Point mutations in a minibinder against a bacterial DUF488 domain-containing protein

A phenylalanine on one helix of the target, a bacterial DUF488 domain-containing protein, lies at the center of a hydrophobic patch, with loops bearing arginines and lysines nearby. A 63-residue minibinder is modelled across this site with two helices and the loop between them. All structures and effects described here are computed, and none rests on a binding measurement.

Target sequence: MQRLLCTIGFAGKTAEEFFALLRGAGVQQLIDVRQNRGGQLSGFAKHPDLSFFLRAVEKIEYAHEPLLAPPPELLKSYRKGKDWPAYEAAFLKEMKQREVPEKVDTASWAAKVALLCSEPGPEKCHRRLVADLLADHWRARGDVVEVRHLVSQSDGKARSGGKKARLSHDQAVDH

Starting binder sequence: SLEELSDEELREIMKRLERAMEEVRQRPSDPEDAEDRRGYYRILRSLYRKAKRILQERRRAAQ

In silico complex, binder last:
């Protein structure tokens, strides 16, 4: 099977950029890999409205895949310590313990999907780790897989290139 | 895309976007969810503004 596996995040993008990236890649289905925190209503209210707009505006299907989300404790620890190598190791260990990706029903997924998270880029986001796991899994089964991290032009500092985060004094995170 | 929708469809989407944005504004603050909340709200607002602009441009073109 031929597959396109994209990743994308909300942060740092206008809606036009976000949808243009999905449209330009021909994404058919968005797989939300964010942790669903708190009660049903907070996560549920976000996801149903997003699903409606994706279908109505771009004809993109939406699904939430909690098996691919980080454990709450790991994400909380990373937000405090900002230790990416430790986060990466623990996340991959958790995915192995969950038997991911084997236990995820990816056979029901469209050929062109995008993994959705909040972070602007893939470099320090579990979506990149999940993308690598899925690509390896599908290739081992004979699929041809392209991995593509969708980033905006305004996010300019390529994932591998410019490491100077911002010369902007902008320590004020956009809240 | 929004440009392919009828005026009626755009108005219906705008009404739903208004309700979704108001719901987000009324939620209790949660620092652990702030980035997701802000990103989601930004997308809703951008879609709303774009739909409104399309309707305004169509109205002008019809005059």
């Amino acid at each position: 099977m031929q597959r396109l596996l994209c990743t994308i995040g909300f942060a740092g993008k206008t809606a036009e950029e976000f949808f243009a990236l999905l449209r330009g890649a021909g994404v058919q289905q968005l797989i939300d890999v964010r942790q669903n925190r708190g009660g049903q209503l907070s996560g549920f209210a976000k996801h149903p409205d997003l699903s409606f707009f994706l279908r109505a505006v771009e004809k993109i299907e939406y699904a939430h895949e909690p098996l691919l989300a980080p454990p709450p404790e790991l994400l909380k620890s990373y937000r405090k310590g900002k230790d990416w190598p430790a986060y990466e190791a623990a996340f991959l260990k958790e995915m192995k313990q969950r038997e991911v990706p084997e236990k995820v029903d990816t056979a029901s997924w469209a050929a062109k999907v995008a993994l959705l998270c909040s972070e602007p880029g893939p470099e320090k986001c579990h979506r990149r780790l999940v993308a690598d796991l899925l690509a390896d899994h599908w290739r081992a089964r004979g699929d041809v897989v392209e991995v593509r991290h969708l980033v905006s032009q305004s996010d300019g500092k390529a994932r591998s290139g410019g490491k100077k985060a911002r010369l902007s004094h902008d320590q004020a995170v956009d809240h | 895309s929004l440009e392919e929708l009828s005026d009626e469809e755009l108005r219906e989407i705008m009404k739903r976007l208004e309700r979704a944005m108001e719901e987000v504004r009324q939620r209790p603050s949660d620092p652990e969810d702030a980035e997701d909340r802000r990103g989601y709200y930004r997308i809703l607002r951008s879609l709303y503004r774009k739909a409104k602009r399309i309707l305004q441009e169509r109205r002008r073109a019809a005059q």

Mutations are all in the binder. Each mutant is compared with the parent sequence, meaning the best design up to that point.

There is reason to expect that Tyr40→Leu weakens binding to the target. Binder Tyr40, on the second helix, only grazes target Asp49, and with leucine the complex cannot be modelled reliably. So faint a contact does not explain the loss, although the large ring may fill space that leucine cannot. Tyrosine stays.

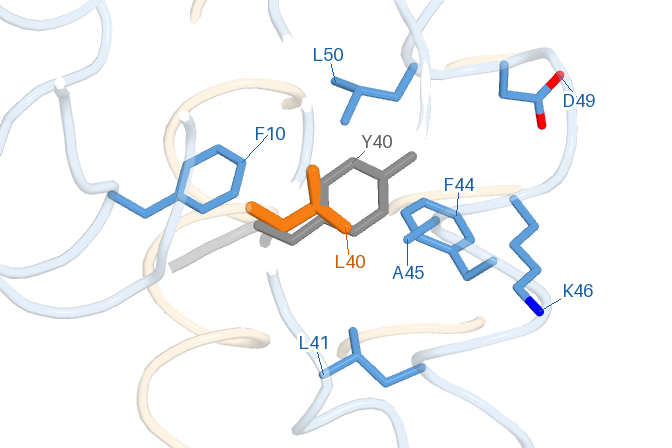
Tyr40→Leu near target Phe10, Phe44, Asp49 and Leu50, with the old side chain in gray, the new one in orange and target residues in blue. Here and below, any dashes link polar atoms that lie close in one sampled model; the text goes by what most predictions agree on, which may be fewer bonds.

Against the parent sequence, the Arg16→Trp mutant loses on predicted affinity. Binder Arg16, on the first helix, lies against target Phe52 and Phe53, whereas the mutant has no dependable placement. A flexible arginine can rest along aromatic rings while keeping its charge in water, an arrangement the rigid indole probably cannot copy. Arginine is retained.

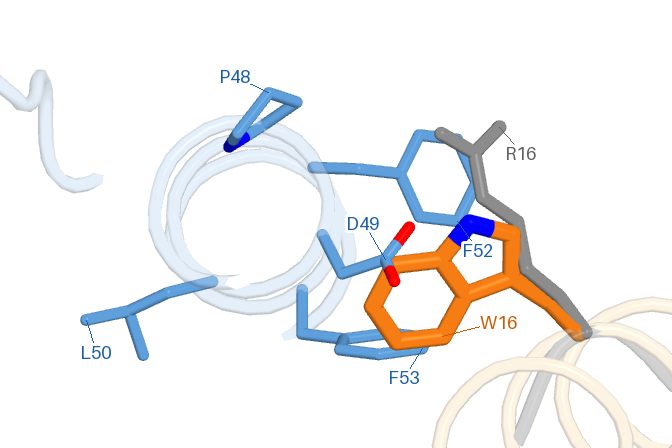
Arg16→Trp, overlaid on the parent pose, beside target Asp49, Phe52 and Phe53.

The Glu23→Ala mutant is predicted to be a stronger binder than its parent. Neither side chain at this first-helix position holds a steady contact with the target, but binder Asp36 now meets target Arg34, and binder Tyr40 meets target Phe10. The benefit seems indirect, perhaps from removing a negative charge near target Asp49 or from alanine's preference for helices. Ala23 is carried forward.

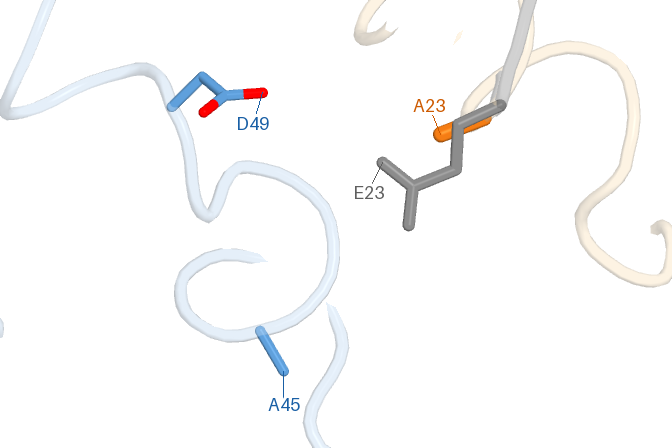
Glu23→Ala with target Ala45 and Asp49.

Asp36→Glu is expected to make binding weaker. On the binder's second helix, Asp36 forms a salt bridge with target Arg34 and a hydrogen bond with target Ser118. Glutamate, one methylene longer, instead touches target Phe10 and hydrogen bonds to target Ser42. Binder Tyr40 also parts from target Phe10 and Leu50, and binder Ala20 from target Asp49. In this parent, the added length appears to unsettle the surrounding packing, and aspartate is kept.

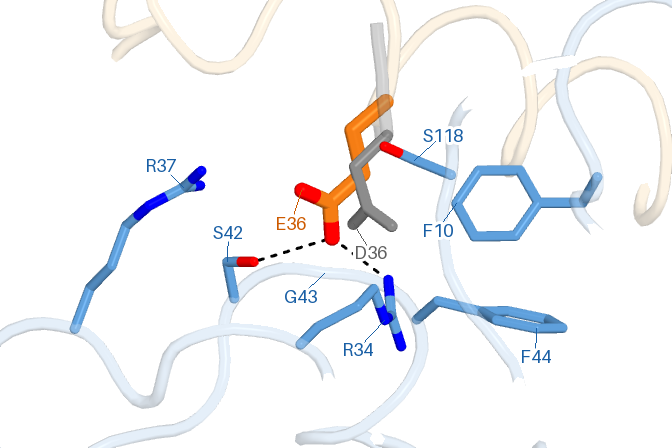
Asp36→Glu among target Phe10, Arg34, Ser42 and Ser118.

The Ser46→Ile mutant loses heavily to the parent sequence on computed affinity. Binder Ser46, on the second helix, sits against target Ala15, and isoleucine leaves the binder without a credible docked position. The likely difficulty is that a branched, bulkier side chain has no room where the two chains approach closely. Serine remains.

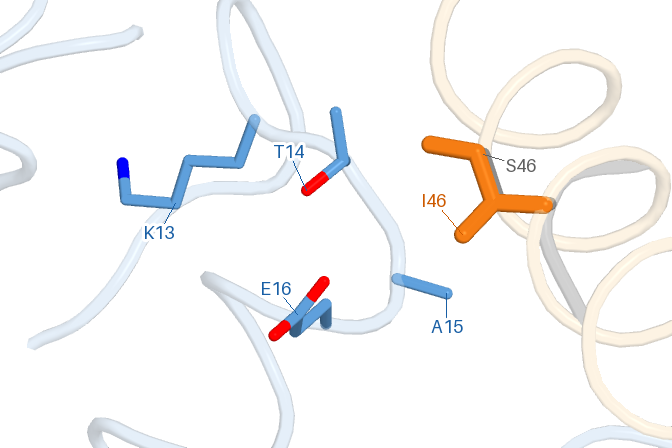
Ser46→Ile, superimposed on the parent pose, next to target Thr14, Ala15 and Glu16.

Set against its parent, the Asp33→Asn mutant is a much weaker binder in the prediction. Asp33, in the binder's central loop, makes salt bridges with target Arg37 and Lys46, while no reliable complex emerges with asparagine. Because the amide keeps nearly the same shape, the missing negative charge is the probable cause. The mutation is discarded.

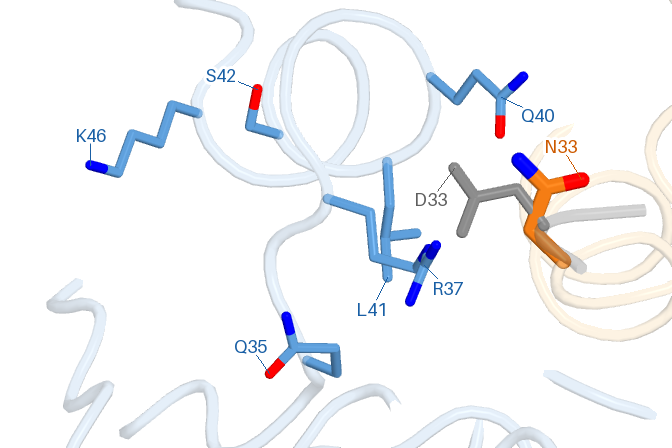
Asp33→Asn with target Arg37, Ser42 and Lys46.

There is reason to expect that Glu35→Ser reduces affinity. Binder Glu35, early in the second helix, rests on target Ala11, and serine keeps no lasting contact. Serine gives up both reach and charge, and this mutant alone cannot show which matters. The parent sequence is unchanged.

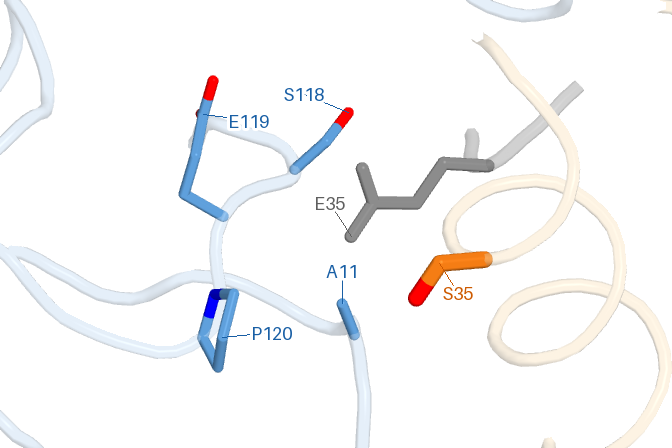
Glu35→Ser near target Ala11, Ser118 and Pro120.

Against the parent sequence, the Lys50→Trp mutant wins on predicted affinity by a wide margin. Lys50, farther along the binder's second helix, has no stable partner on the target. Tryptophan lies over target Ala15 and Glu16, and binder Arg53 gains a salt bridge with that same glutamate. The broad indole plausibly extends the buried surface at the edge of the interface. Trp50 joins Ala23 in the parent sequence.

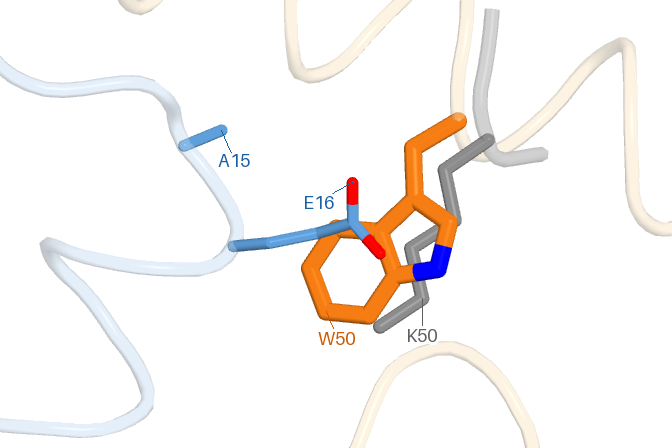
Lys50→Trp with target Ala15 and Glu16.

The Asp36→Leu mutant is modelled as a far weaker binder than its parent. Leucine gives up aspartate's links to target Arg34 and Ser118 and touches target Leu41 instead. The binder shifts, its Tyr40 exchanging target His47 for Phe44 and its Arg27 hydrogen bonding to the backbone of target Gly39. A side chain with neither charge nor hydrogen-bonding ability seems ill suited to this polar spot. Aspartate stays.

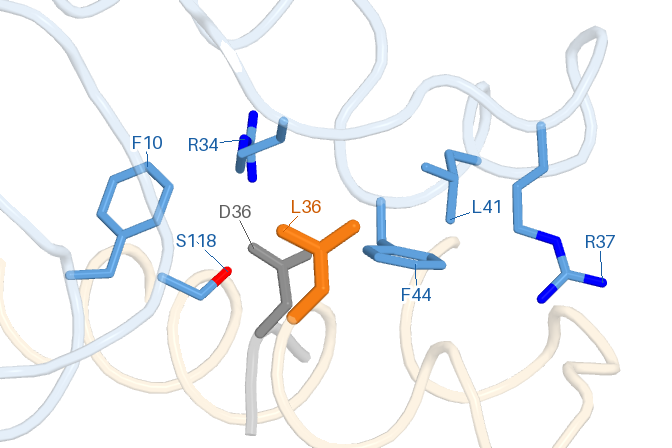
Asp36→Leu among target Arg34, Leu41, Phe44 and Ser118.

Asp36→Glu, now in the parent containing Trp50, is expected to make binding neither stronger nor weaker. Glutamate here preserves the salt bridge with target Arg34 and touches target Phe10 and Ser118, though without the hydrogen bond to the serine. The binder moves, bringing its Arg42 onto target Lys13 and taking its Tyr40 off target His47. The cost of a longer acid thus appears to depend on the rest of the interface. Asp36 is retained.

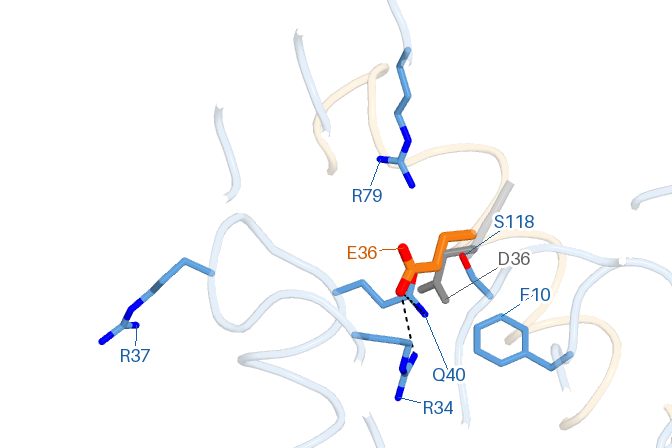
Asp36→Glu with target Phe10, Arg34 and Ser118.

The Gly39→Ala mutant beats the parent sequence on computed affinity. Binder Gly39 scarcely reaches target Phe10 and Ala11, whereas the added methyl group settles against Ala11, probably filling a small gap and steadying the second helix. Binder Glu4, Arg27 and Glu35 gain contacts with target Arg23, Gly43 and Arg79, respectively. Among the losses are the backbone hydrogen bond between binder Glu32 and target Arg79 and the salt bridge between binder Asp36 and target Arg34, so that particular pairing seems dispensable. Ala39 is carried forward.

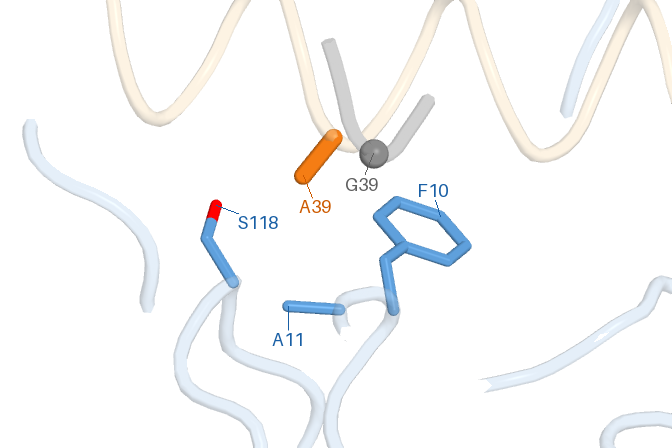
Gly39→Ala beside target Phe10, Ala11 and Ser118.

The Arg27→Glu mutant and its parent are predicted to be about equivalent binders. Arg27, in the binder's central loop, leans on target Gly43, and glutamate finds no steady partner. That the charge can be reversed with so little effect suggests a peripheral role. Arginine is left in place.

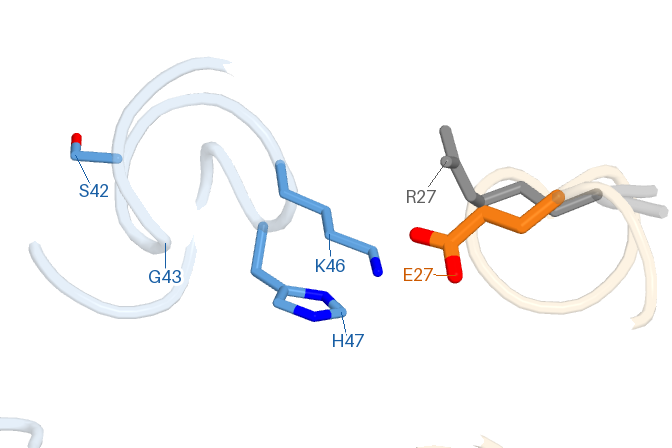
Arg27→Glu near target Gly43, Lys46 and His47.

There is reason to expect that Leu2→Gly greatly weakens binding. Leu2, in the binder's N-terminal loop, contacts target Val57, and the glycine mutant cannot be placed on the target with confidence. Removing the side chain sacrifices a hydrophobic contact and may also loosen the terminus, where binder Ser1 shares a backbone hydrogen bond with the same valine. Leucine remains.

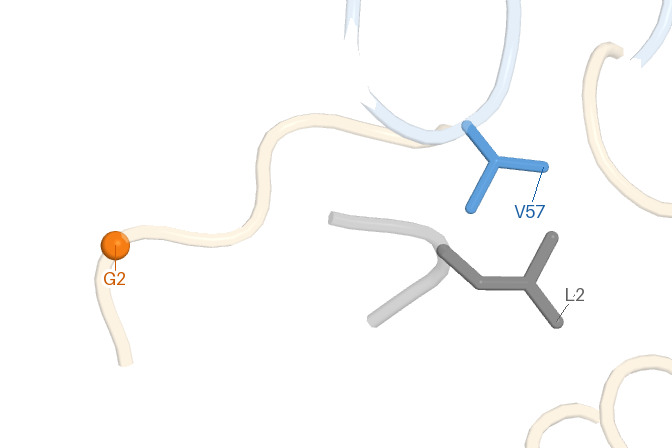
Leu2→Gly, laid over the parent pose, with target Val57.

Against the parent sequence, the Glu35→Asp mutant roughly ties on predicted affinity. Binder Glu35 by now forms a salt bridge with target Arg79, which the shorter aspartate only brushes. Binder Glu32 regains its backbone hydrogen bond with Arg79 and is no longer close to the like-charged target Glu73, which may offset this and the other contacts lost. Together with the serine mutant, the result suggests that an acid is useful here even without a fixed salt bridge. Glutamate is kept.

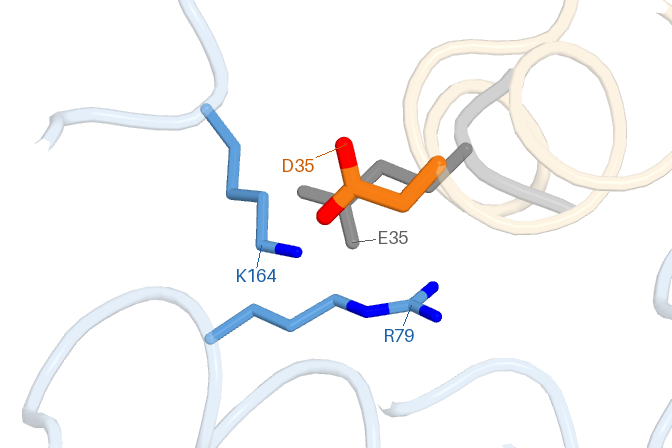
Glu35→Asp with target Arg79 and Lys164.

The Leu17→Met mutant, set against its parent, is computed to be a much weaker binder. Both side chains touch target Phe53 from the first helix, but with methionine the binder is displaced. Its Arg16 loses target Phe53 and a salt bridge with target Asp49, and its Glu4 loses target Arg23. New contacts, such as binder Ile43 with target Ala15, do not appear to compensate. Leucine's branched shape may seat the helix in a way that flexible methionine does not, and it is retained.

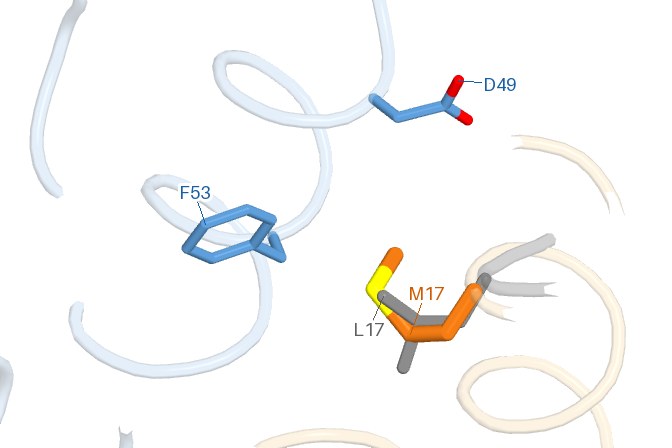
Leu17→Met beside target Asp49 and Phe53.

Arg42→Gly is expected to leave binding about the same. Neither residue at this second-helix position engages the target consistently, and the one change noted is a contact between binder Ala39 and target Ser118. The arginine seems to contribute little to the interface, but with no gain from removing it, the parent sequence stands.

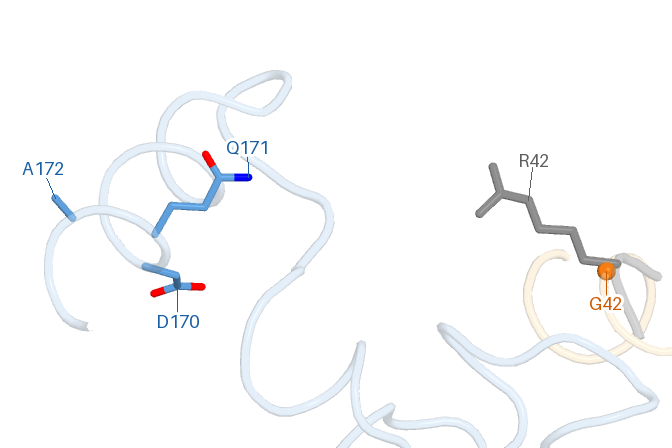
Arg42→Gly with target Asp170, Gln171 and Ala172.

The best design overall is Glu23→Ala/Gly39→Ala/Lys50→Trp. It has a confidently modelled interface and is predicted to bind far more strongly than the starting design.

Final binder sequence: SLEELSDEELREIMKRLERAMEAVRQRPSDPEDAEDRRAYYRILRSLYRWAKRILQERRRAAQ

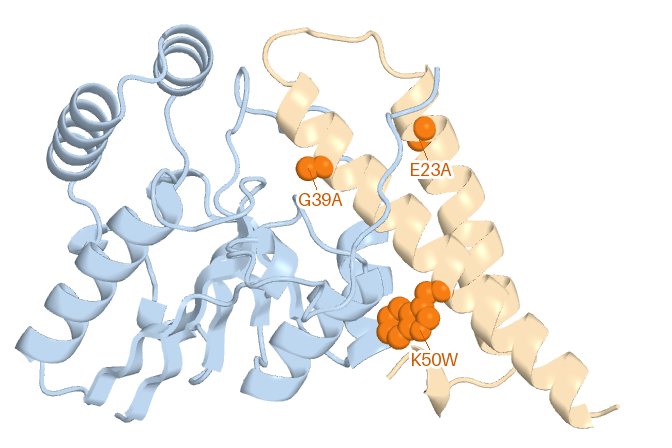
The whole final complex, with the target in pale blue, the binder in pale orange and the side chains that differ from the start as orange spheres.

The predictions favor a binder that covers target Phe53 and Val57 with closely fitted hydrophobic side chains, notably leucines at binder positions 2 and 17, with a flexible arginine at 16. Binder Ile13, Leu44 and Leu47 also line this patch, although they are not varied here. On the second helix, the models favor tyrosine at 40 against target Phe10, Phe44 and Leu50, alanine at 39 against target Ala11, a small residue at 46 against target Ala15, and tryptophan at 50 across target Ala15, Glu16 and Phe19. The basic region around target Arg34, Arg37, Lys46 and Arg79 is best met by acids at binder positions 33, 35 and 36, even though their exact partners change between models. Alanine is preferred to glutamate at binder position 23, while 27 and 42 tolerate the substitutions tried. The predictions argue against neutralizing those three acids, adding bulk at 16 or 46, shrinking the side chain at 2 or 40, and treating methionine as a safe substitute for leucine at 17.